# Tuning a nanobody against TCHQD

The starting design is a 123-residue nanobody that sits against a largely helical surface of the glutathione S-transferase TCHQD from Arabidopsis thaliana. Every structure and every effect on binding described here comes from computation, not experiment.

Target sequence: MQLYHHPYSIDSQRVRLALEEKGIDYTSYHVNPITGKHMDPSFFRMNPNAKLPVFRNGSHIILDTIEIIEYLERIAEVSSGIEDATFNREVVEWMRKIREWESKLFTLAHIPDNRRLYVSKFLRMVVIARMAESPDLASAYHRKLREAYDTEDKLKDPGALRRSKDHLLRLLDEVETKLEGTTYLAGNEFSMADVMLIPVLARLSLLDLEEEYISSRKNLAEYWALVRRRPSYKKVIGRYFNGWRKYATLVKTWMFVRVRSLLRKY

Starting nanobody: QVQLQESGGGLVQPGGSLRLSCAASGFTFSSYAMNWVRQAPGEGREWVSSISSSGGSTYYADSVKGRFTIARDNVKNTLYLLMDSLKSDDTAVYYCARDYRYSGWYKPYFDSWGQGTQVTVSS

The predicted pose of the binder on its target:
Amino acid sequence: MQLYHHPYSIDSQRVRLALEEKGIDYTSYHVNPITGKHMDPSFFRMNPNAKLPVFRNGSHIILDTIEIIEYLERIAEVSSGIEDATFNREVVEWMRKIREWESKLFTLAHIPDNRRLYVSKFLRMVVIARMAESPDLASAYHRKLREAYDTEDKLKDPGALRRSKDHLLRLLDEVETKLEGTTYLAGNEFSMADVMLIPVLARLSLLDLEEEYISSRKNLAEYWALVRRRPSYKKVIGRYFNGWRKYATLVKTWMFVRVRSLLRKY
Amino acid sequence: QVQLQESGGGLVQPGGSLRLSCAASGFTFSSYAMNWVRQAPGEGREWVSSISSSGGSTYYADSVKGRFTIARDNVKNTLYLLMDSLKSDDTAVYYCARDYRYSGWYKPYFDSWGQGTQVTVSS
Repeated sequence: MQLYHHPYSIDSQRVRLALEEKGIDYTSYHVNPITGKHMDPSFFRMNPNAKLPVFRNGSHIILDTIEIIEYLERIAEVSSGIEDATFNREVVEWMRKIREWESKLFTLAHIPDNRRLYVSKFLRMVVIARMAESPDLASAYHRKLREAYDTEDKLKDPGALRRSKDHLLRLLDEVETKLEGTTYLAGNEFSMADVMLIPVLARLSLLDLEEEYISSRKNLAEYWALVRRRPSYKKVIGRYFNGWRKYATLVKTWMFVRVRSLLRKY
Repeated sequence: QVQLQESGGGLVQPGGSLRLSCAASGFTFSSYAMNWVRQAPGEGREWVSSISSSGGSTYYADSVKGRFTIARDNVKNTLYLLMDSLKSDDTAVYYCARDYRYSGWYKPYFDSWGQGTQVTVSS
């Protein structure tokens, strides 16, 4: 089994948490979205939405995070000899609800102004170059170009940013209320609902927003402290939030972008 | 309100082809796996085909594999079943069914159904 991902991608973290919690072995391939490698024609043919993560098992390619998680649940069920694991409707409801929050817009809004448009402009230049190199993929690349422009427009729209924040606040309030009665999001046992939520909380921690969003909520703060002690969290997220690995990733990305942009306006 | 409306059924000769459609409304279509289920006269419902929420994975009953193709259009909120090489055994009412899960056939939980469309294969 192969996973194409990035350590700081929320959806990549979700799939990796699921793999670690289920004890499933996989081959890890890092793909840095800032360098535009997810737009390379060979990767794009496998993944025409150019989104991470990409899961592969033989000839089967699964691109949707929740579809991957459900596939991993089937594998774990078969491997353990447990044939008829009870369907938990609440887990699916939480996964659907948590997925609806737009993390990309929220993240970009918390990056300094001078850097947020630079990344988008660079990505647009990569997409245009790839369209010229691979005319057979031009329709799919054109769709990615429109997505980049749409994101830039939303970043200039205070209403869109406020709606993303208000959505997150409502989600975390629902989580806070649920955690009054249970240890984990969908009950007293860890589930795939927690796998969906933990990377959201980790993103807030990465952006130095714990005080505002997590610590202000008693039950959520206790939950956050609890889930960070899990071996899966430490391996998938905690390892990459230490300064050396975070710094090394930033340096590699900066060097790549600088080499590619030496003769270009931006 | 979840609504599923099938269309495209009719009478065909053996070896013929039909394309069924299911128009979906009242929910986020792209967040659910979708299914075709059929019921022959005097028989129980038989699962025919499934497609994952994204359209990336498709599954078929052995009786239809190689002859039927399931597809979805998440922009138009429409599910399709292309039926080729039709046999008299394919005569049934065909239902569109929503799976509560994302992945399709694996342990489906059908929570919404359409009215059905009649397919009749007769010489």

Numbering runs sequentially along each chain, without an antibody scheme. In the binder's CDR1, Ser31 and Tyr32 lean on target Arg96. In CDR2, Ser52, Ser53 and Ser54 hydrogen-bond to target Glu67. In CDR3, Tyr100 rests against target Phe87, Arg89, Val92 and Glu93, Tyr102 and Ser103 hydrogen-bond to target Glu70, and Tyr106 reaches target Arg74 and Glu77. This design is the current lead until a round improves on it.

## Round 1: S31D and N35S

According to the prediction, S31D with N35S makes the binder no better or worse at holding the target. Binder Asp31 gains a salt bridge to target Arg99, but loses the backbone hydrogen bond to target Arg96 and sits near the like-charged target Glu100. These effects may cancel. Binder position 35 has no lasting contact before or after.

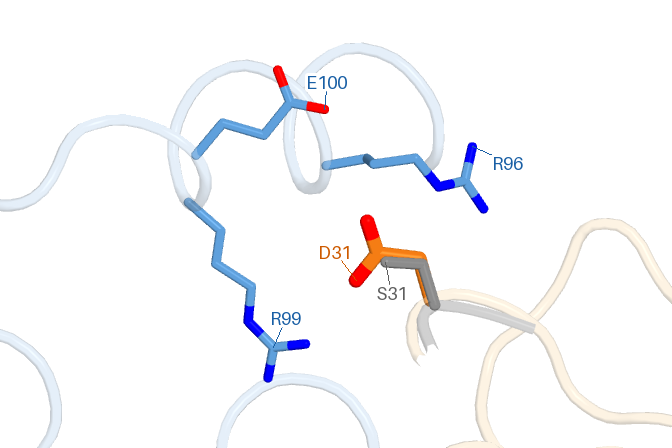
S31D beside target Arg96, Arg99 and Glu100, with the old side chain gray, the new one orange and target residues blue. These views use one predicted model apiece and draw its polar contacts as dashes; the text goes by what most predictions agree on, which may be fewer bonds.

## Round 2: N35S

Predicted affinity after N35S alone stands level with that of the current lead. Neither asparagine nor serine engages the target here, which probably explains the indifference despite some shifted CDR3 contacts. The starting design stays.

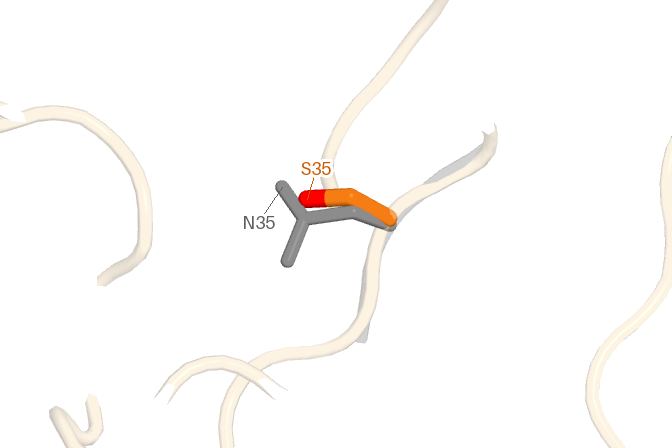
N35S, with no target residue near enough to draw.

## Round 3: S52Q, S103H and K107Y

Our calculations indicate that S52Q, S103H and K107Y together strongly disfavor complex formation. The two binder serines hydrogen-bond to target Glu67 and Glu70 in the current lead, while binder Lys107 only grazes target Asp84. Larger side chains may not fit where those small hydroxyls sit, but the mutant cannot be placed reliably, so the cause is uncertain.

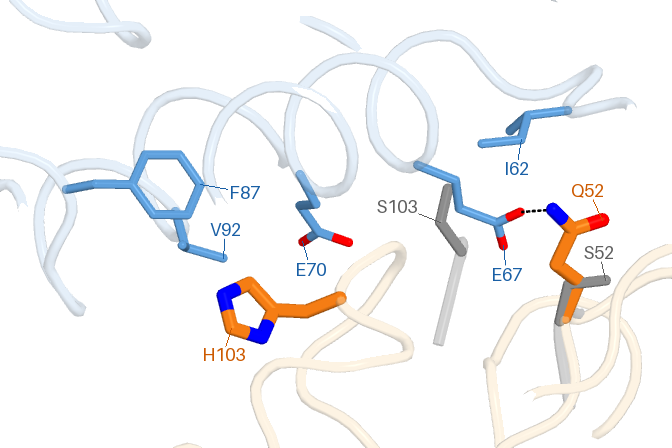
S103H and S52Q, with the old binder overlaid on the new pose, near target Ile62, Glu67, Glu70, Phe87 and Val92.

## Round 4: Y32Q, S54Y and R101Y

Binding is modelled for Y32Q, S54Y and R101Y, which together hurt it badly. They replace the binder's ring against target Arg96, a serine bonded to target Glu67, and an arginine lying against target Glu70 and Phe87. Crowding around that serine's site is plausible, though no dependable binding geometry emerges to confirm it.

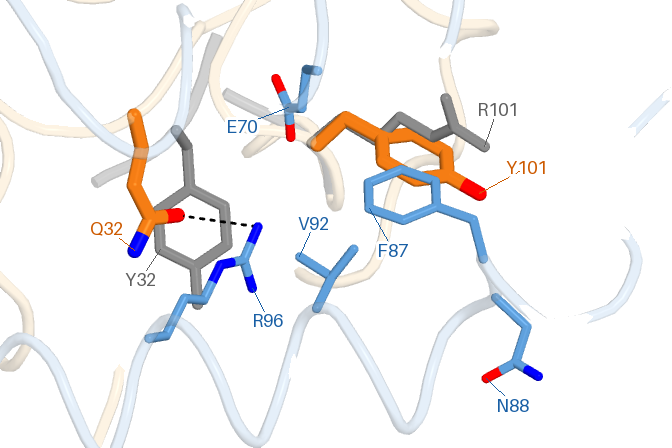
R101Y and Y32Q with target Glu70, Phe87, Asn88, Val92 and Arg96.

## Round 5: S31T, Y100W and G104S

According to the prediction, S31T, Y100W and G104S make the binder better at holding the target. Binder Trp100 gives up tyrosine's contacts with target Phe87 and Glu93 and picks up Asn88, while keeping the target's Arg89, Val92 and Arg96. Binder Thr31 adds a hydrogen bond to target Arg96, and binder position 104 remains out of contact.

Nearby, binder Asp111 forms a salt bridge with target Arg89, and binder Tyr102 reaches target Val92. The broader indole may reseat the loop, but no mutation is tested alone. All three enter the current lead.

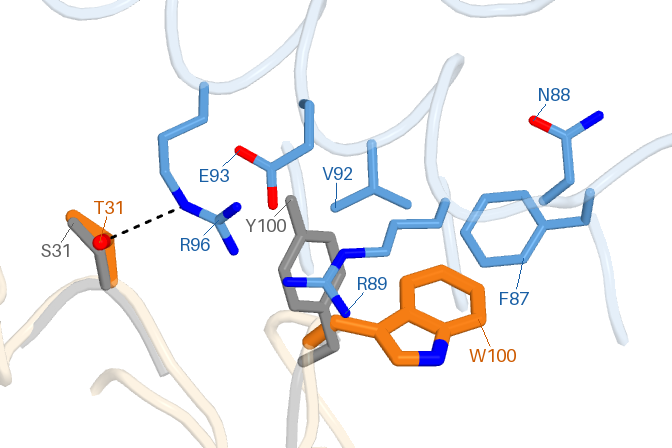
Y100W and S31T with target Phe87, Asn88, Arg89, Val92, Glu93 and Arg96.

## Round 6: S53K, S54N, W105Q and D111Y

Computed affinity after S53K, S54N, W105Q and D111Y stands far below that of the current lead. The binder gives up hydroxyls that bond target Glu67, a ring against target Arg74, and the charge paired with target Arg89. Lysine near a glutamate might look attractive, but charge may not substitute for a close fit. The mutant's placement is too uncertain to tell.

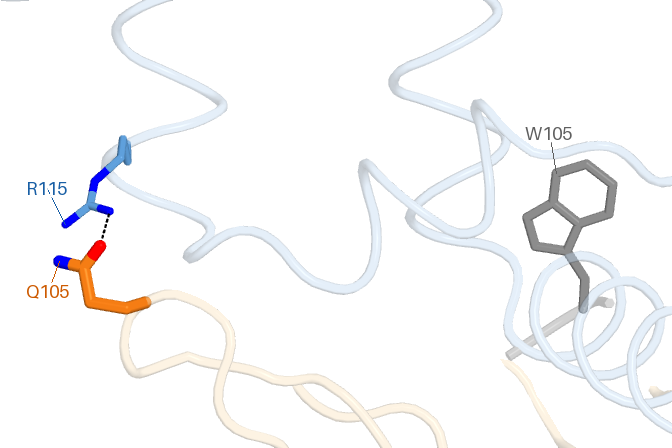
W105Q, with the old binder overlaid on the new pose, near target Arg115.

## Round 7: T31S, W105Y and Y106W

Our calculations indicate that T31S, W105Y and Y106W are together neutral toward complex formation. Binder position 105 moves from target Arg74 to Glu70 and Tyr71. Binder Trp106 lies against target Arg74 and Glu83 but lacks tyrosine's hydrogen bond to that arginine, and binder Ser31 drops threonine's extra bond to target Arg96. Even with a new salt bridge from binder Lys107 to target Asp84, the trades appear to balance, and the current lead stays.

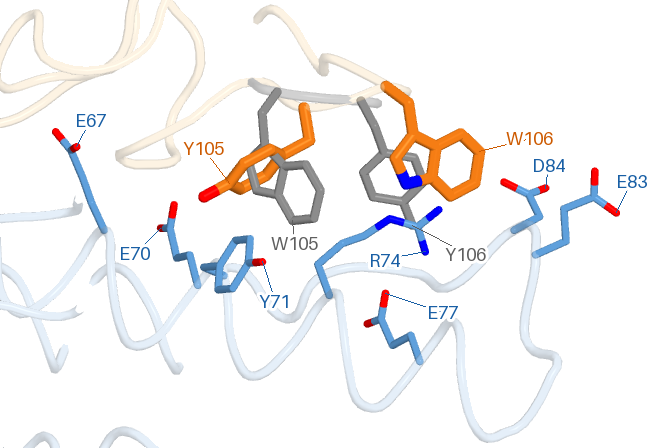
W105Y and Y106W with target Glu67, Glu70, Tyr71, Arg74, Glu77, Glu83 and Asp84.

## Round 8: Y32D, S53K, W100T and Y106Q

Modelled binding suffers severely with Y32D, S53K, W100T and Y106Q. Smaller polar side chains replace binder rings that cover target Arg96, Arg89, Val92 and Arg74, and a serine facing target Glu67 again becomes lysine. Lost packing is a reasonable suspect, although the new contacts cannot be established.

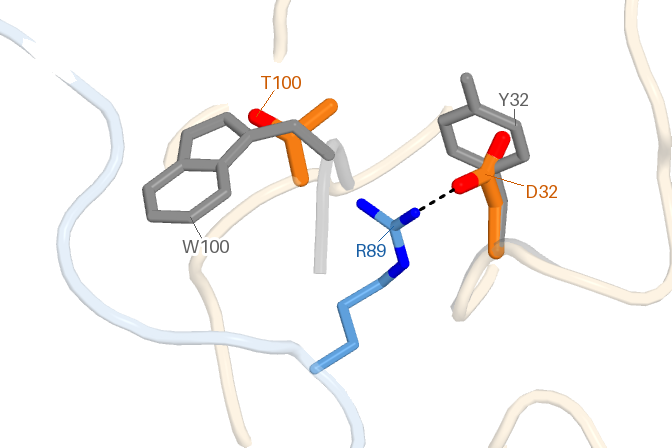
W100T and Y32D, with the old binder overlaid on the new pose, near target Arg89.

## Round 9: T31S, S57T, W105Y and Y106W

The prediction has T31S, S57T, W105Y and Y106W improving the binder's hold on the target. Binder positions 105 and 106, previously focused on target Arg74, now cover more surface. Tyr105 adds target Glu70 and Tyr71, plus a backbone hydrogen bond to Arg74. Trp106 spreads across target Glu70, Glu73, Arg74, Glu77, Thr86 and Phe87, hydrogen-bonding to Glu77. Binder Ser31 again loses threonine's extra bond.

Only S57T separates this design from round 7, so it appears to matter in this combination. Yet binder Thr57 merely brushes target His60, suggesting an indirect effect on how the rings settle. This design becomes the current lead.

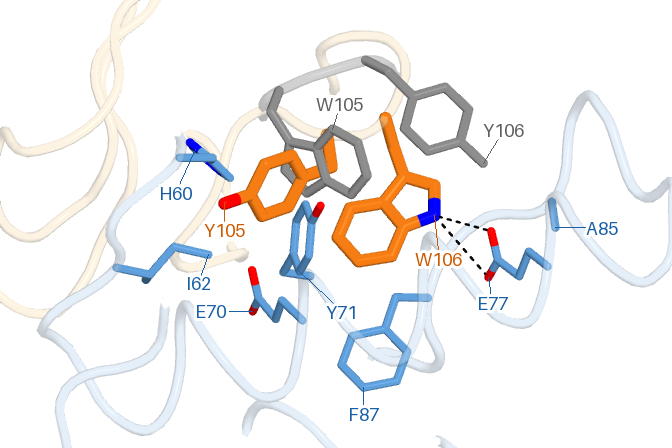
Y106W and W105Y with target His60, Ile62, Glu70, Tyr71, Glu77, Ala85 and Phe87.

## Round 10: S104N, P108H and Y109E

Expected affinity after S104N, P108H and Y109E is level with that of the current lead. None of these positions holds the target before or after. Changes elsewhere may offset each other: binder Lys107 gains a salt bridge to target Glu77, while binder Tyr105 loses its contact with target Glu70 and its backbone bond to target Arg74. The mutations are not kept.

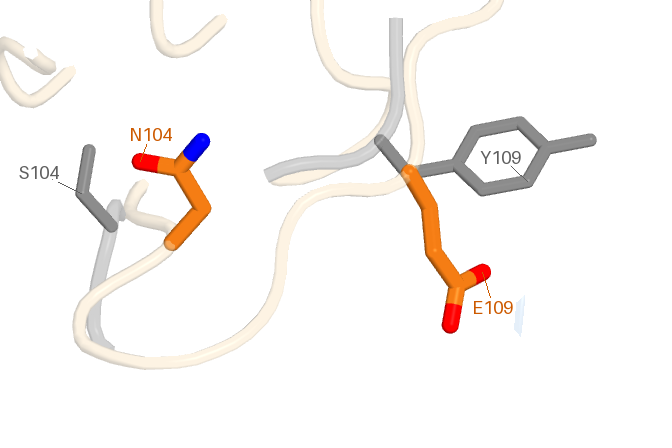
Y109E and S104N, with no target residue within drawing range.

## Round 11: S50A and Y109E

Our calculations indicate that S50A with Y109E favors complex formation. Binder position 50 stays out of contact, while position 109 now just reaches target Arg89. Binder Arg98 no longer sits close to that like-charged arginine, so eased repulsion may contribute. However, the same relief brings no net gain in round 10, and the contacts do not fully explain the result. Both mutations are carried forward.

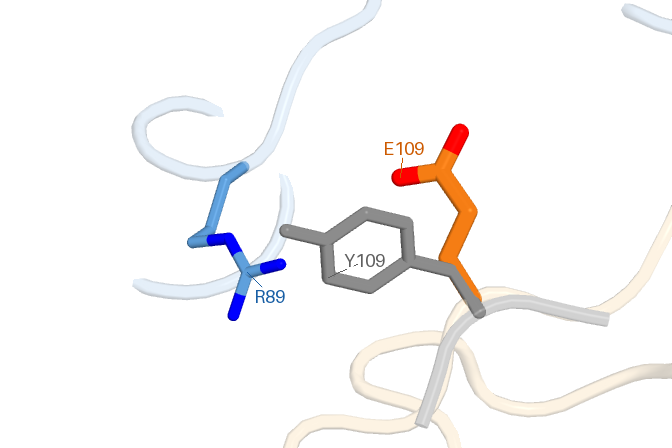
Y109E beside target Arg89.

## Round 12: W106R

Binding is modelled for W106R, which neither helps nor hurts. Binder Arg106 exchanges tryptophan's broad packing for salt bridges to target Glu77 and Glu83. This acidic edge seems to accept charge pairing in place of aromatic coverage. The current lead keeps Trp106.

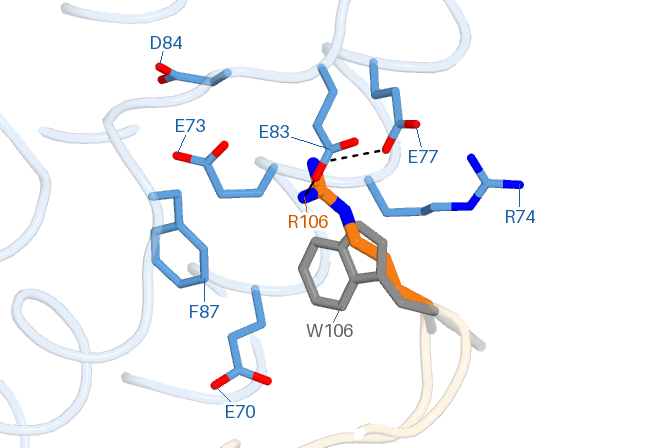
W106R with target Glu70, Glu73, Arg74, Glu77, Glu83, Asp84 and Phe87.

## Round 13: A50S, T57H and S104N

According to the prediction, A50S, T57H and S104N leave the binder's hold about the same. Binder His57 nestles against target His60 and Ile62 and hydrogen-bonds to the backbone of target Ile61, while binder positions 50 and 104 remain unengaged. Binder Tyr105 trades target Glu70 for His60. Added contacts bring no net benefit here, and the current lead stands.

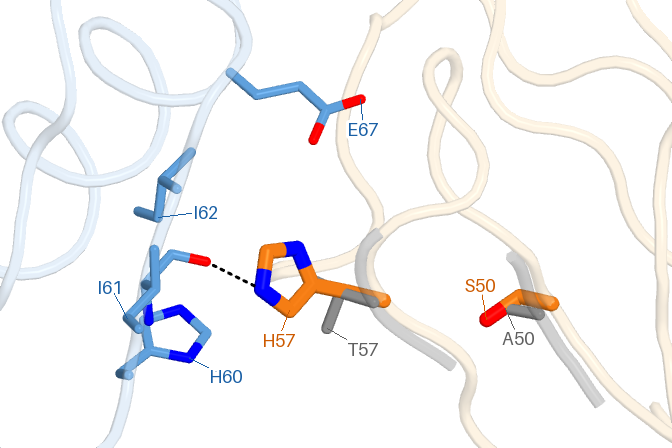
T57H and A50S with target His60, Ile61, Ile62 and Glu67.

## Round 14: W100D, Y102V and W106R

Predicted affinity after W100D, Y102V and W106R falls far below that of the current lead, and the mutant has no trustworthy placement. Since W106R alone is tolerated, suspicion falls on losing binder Trp100 and Tyr102, whose rings cover target Ile66, Arg89, Val92 and Arg96 between them. Their separate contributions remain unresolved.

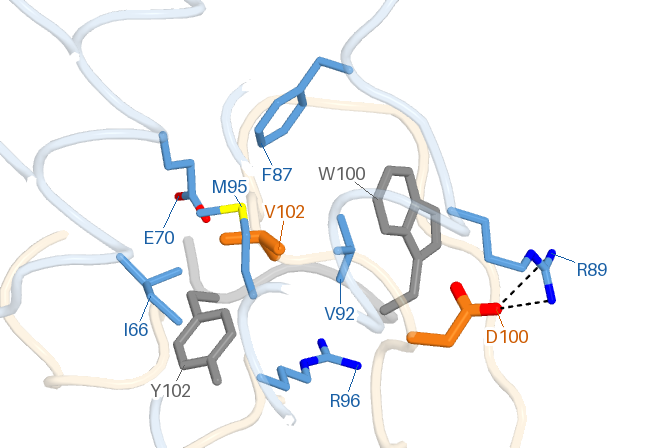
Y102V and W100D with target Ile66, Glu70, Phe87, Arg89, Val92, Met95 and Arg96.

## The final design

The round 11 design is the best overall, with a confidently modelled interface and predicted binding far better than at the start. It carries S50A, S57T, Y100W, G104S, W105Y, Y106W and Y109E.

Final nanobody: QVQLQESGGGLVQPGGSLRLSCAASGFTFSSYAMNWVRQAPGEGREWVSAISSSGGTTYYADSVKGRFTIARDNVKNTLYLLMDSLKSDDTAVYYCARDWRYSSYWKPEFDSWGQGTQVTVSS

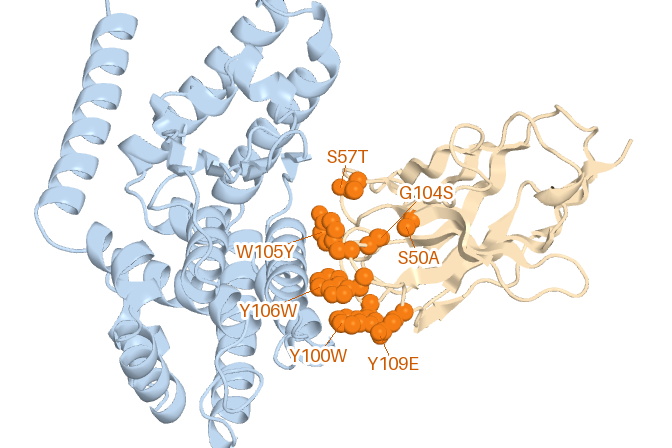
The final complex, with the target pale blue, the binder pale orange and side chains that differ from the start as orange spheres.

## What this target wants

The predictions favor small hydrogen-bonding side chains facing the target's central glutamates: binder serines 52 to 54 at Glu67, and binder Ser103 at Glu70. They favor aromatic rings at binder positions 32, 100 and 102, covering target Ile66, Val92 and the long side chains of Arg89 and Arg96, with binder Asp111 pairing with target Arg89. Around target Arg74, they favor binder Tyr105 and Trp106 in the company of Thr57, although arginine serves about as well at 106.

They weigh against combinations that enlarge those serines or strip the central rings, with the caveat that every large predicted loss involves several mutations at once. A new salt bridge or hydrogen bond is also not enough by itself, so weigh each against the contacts it displaces and any like charge nearby.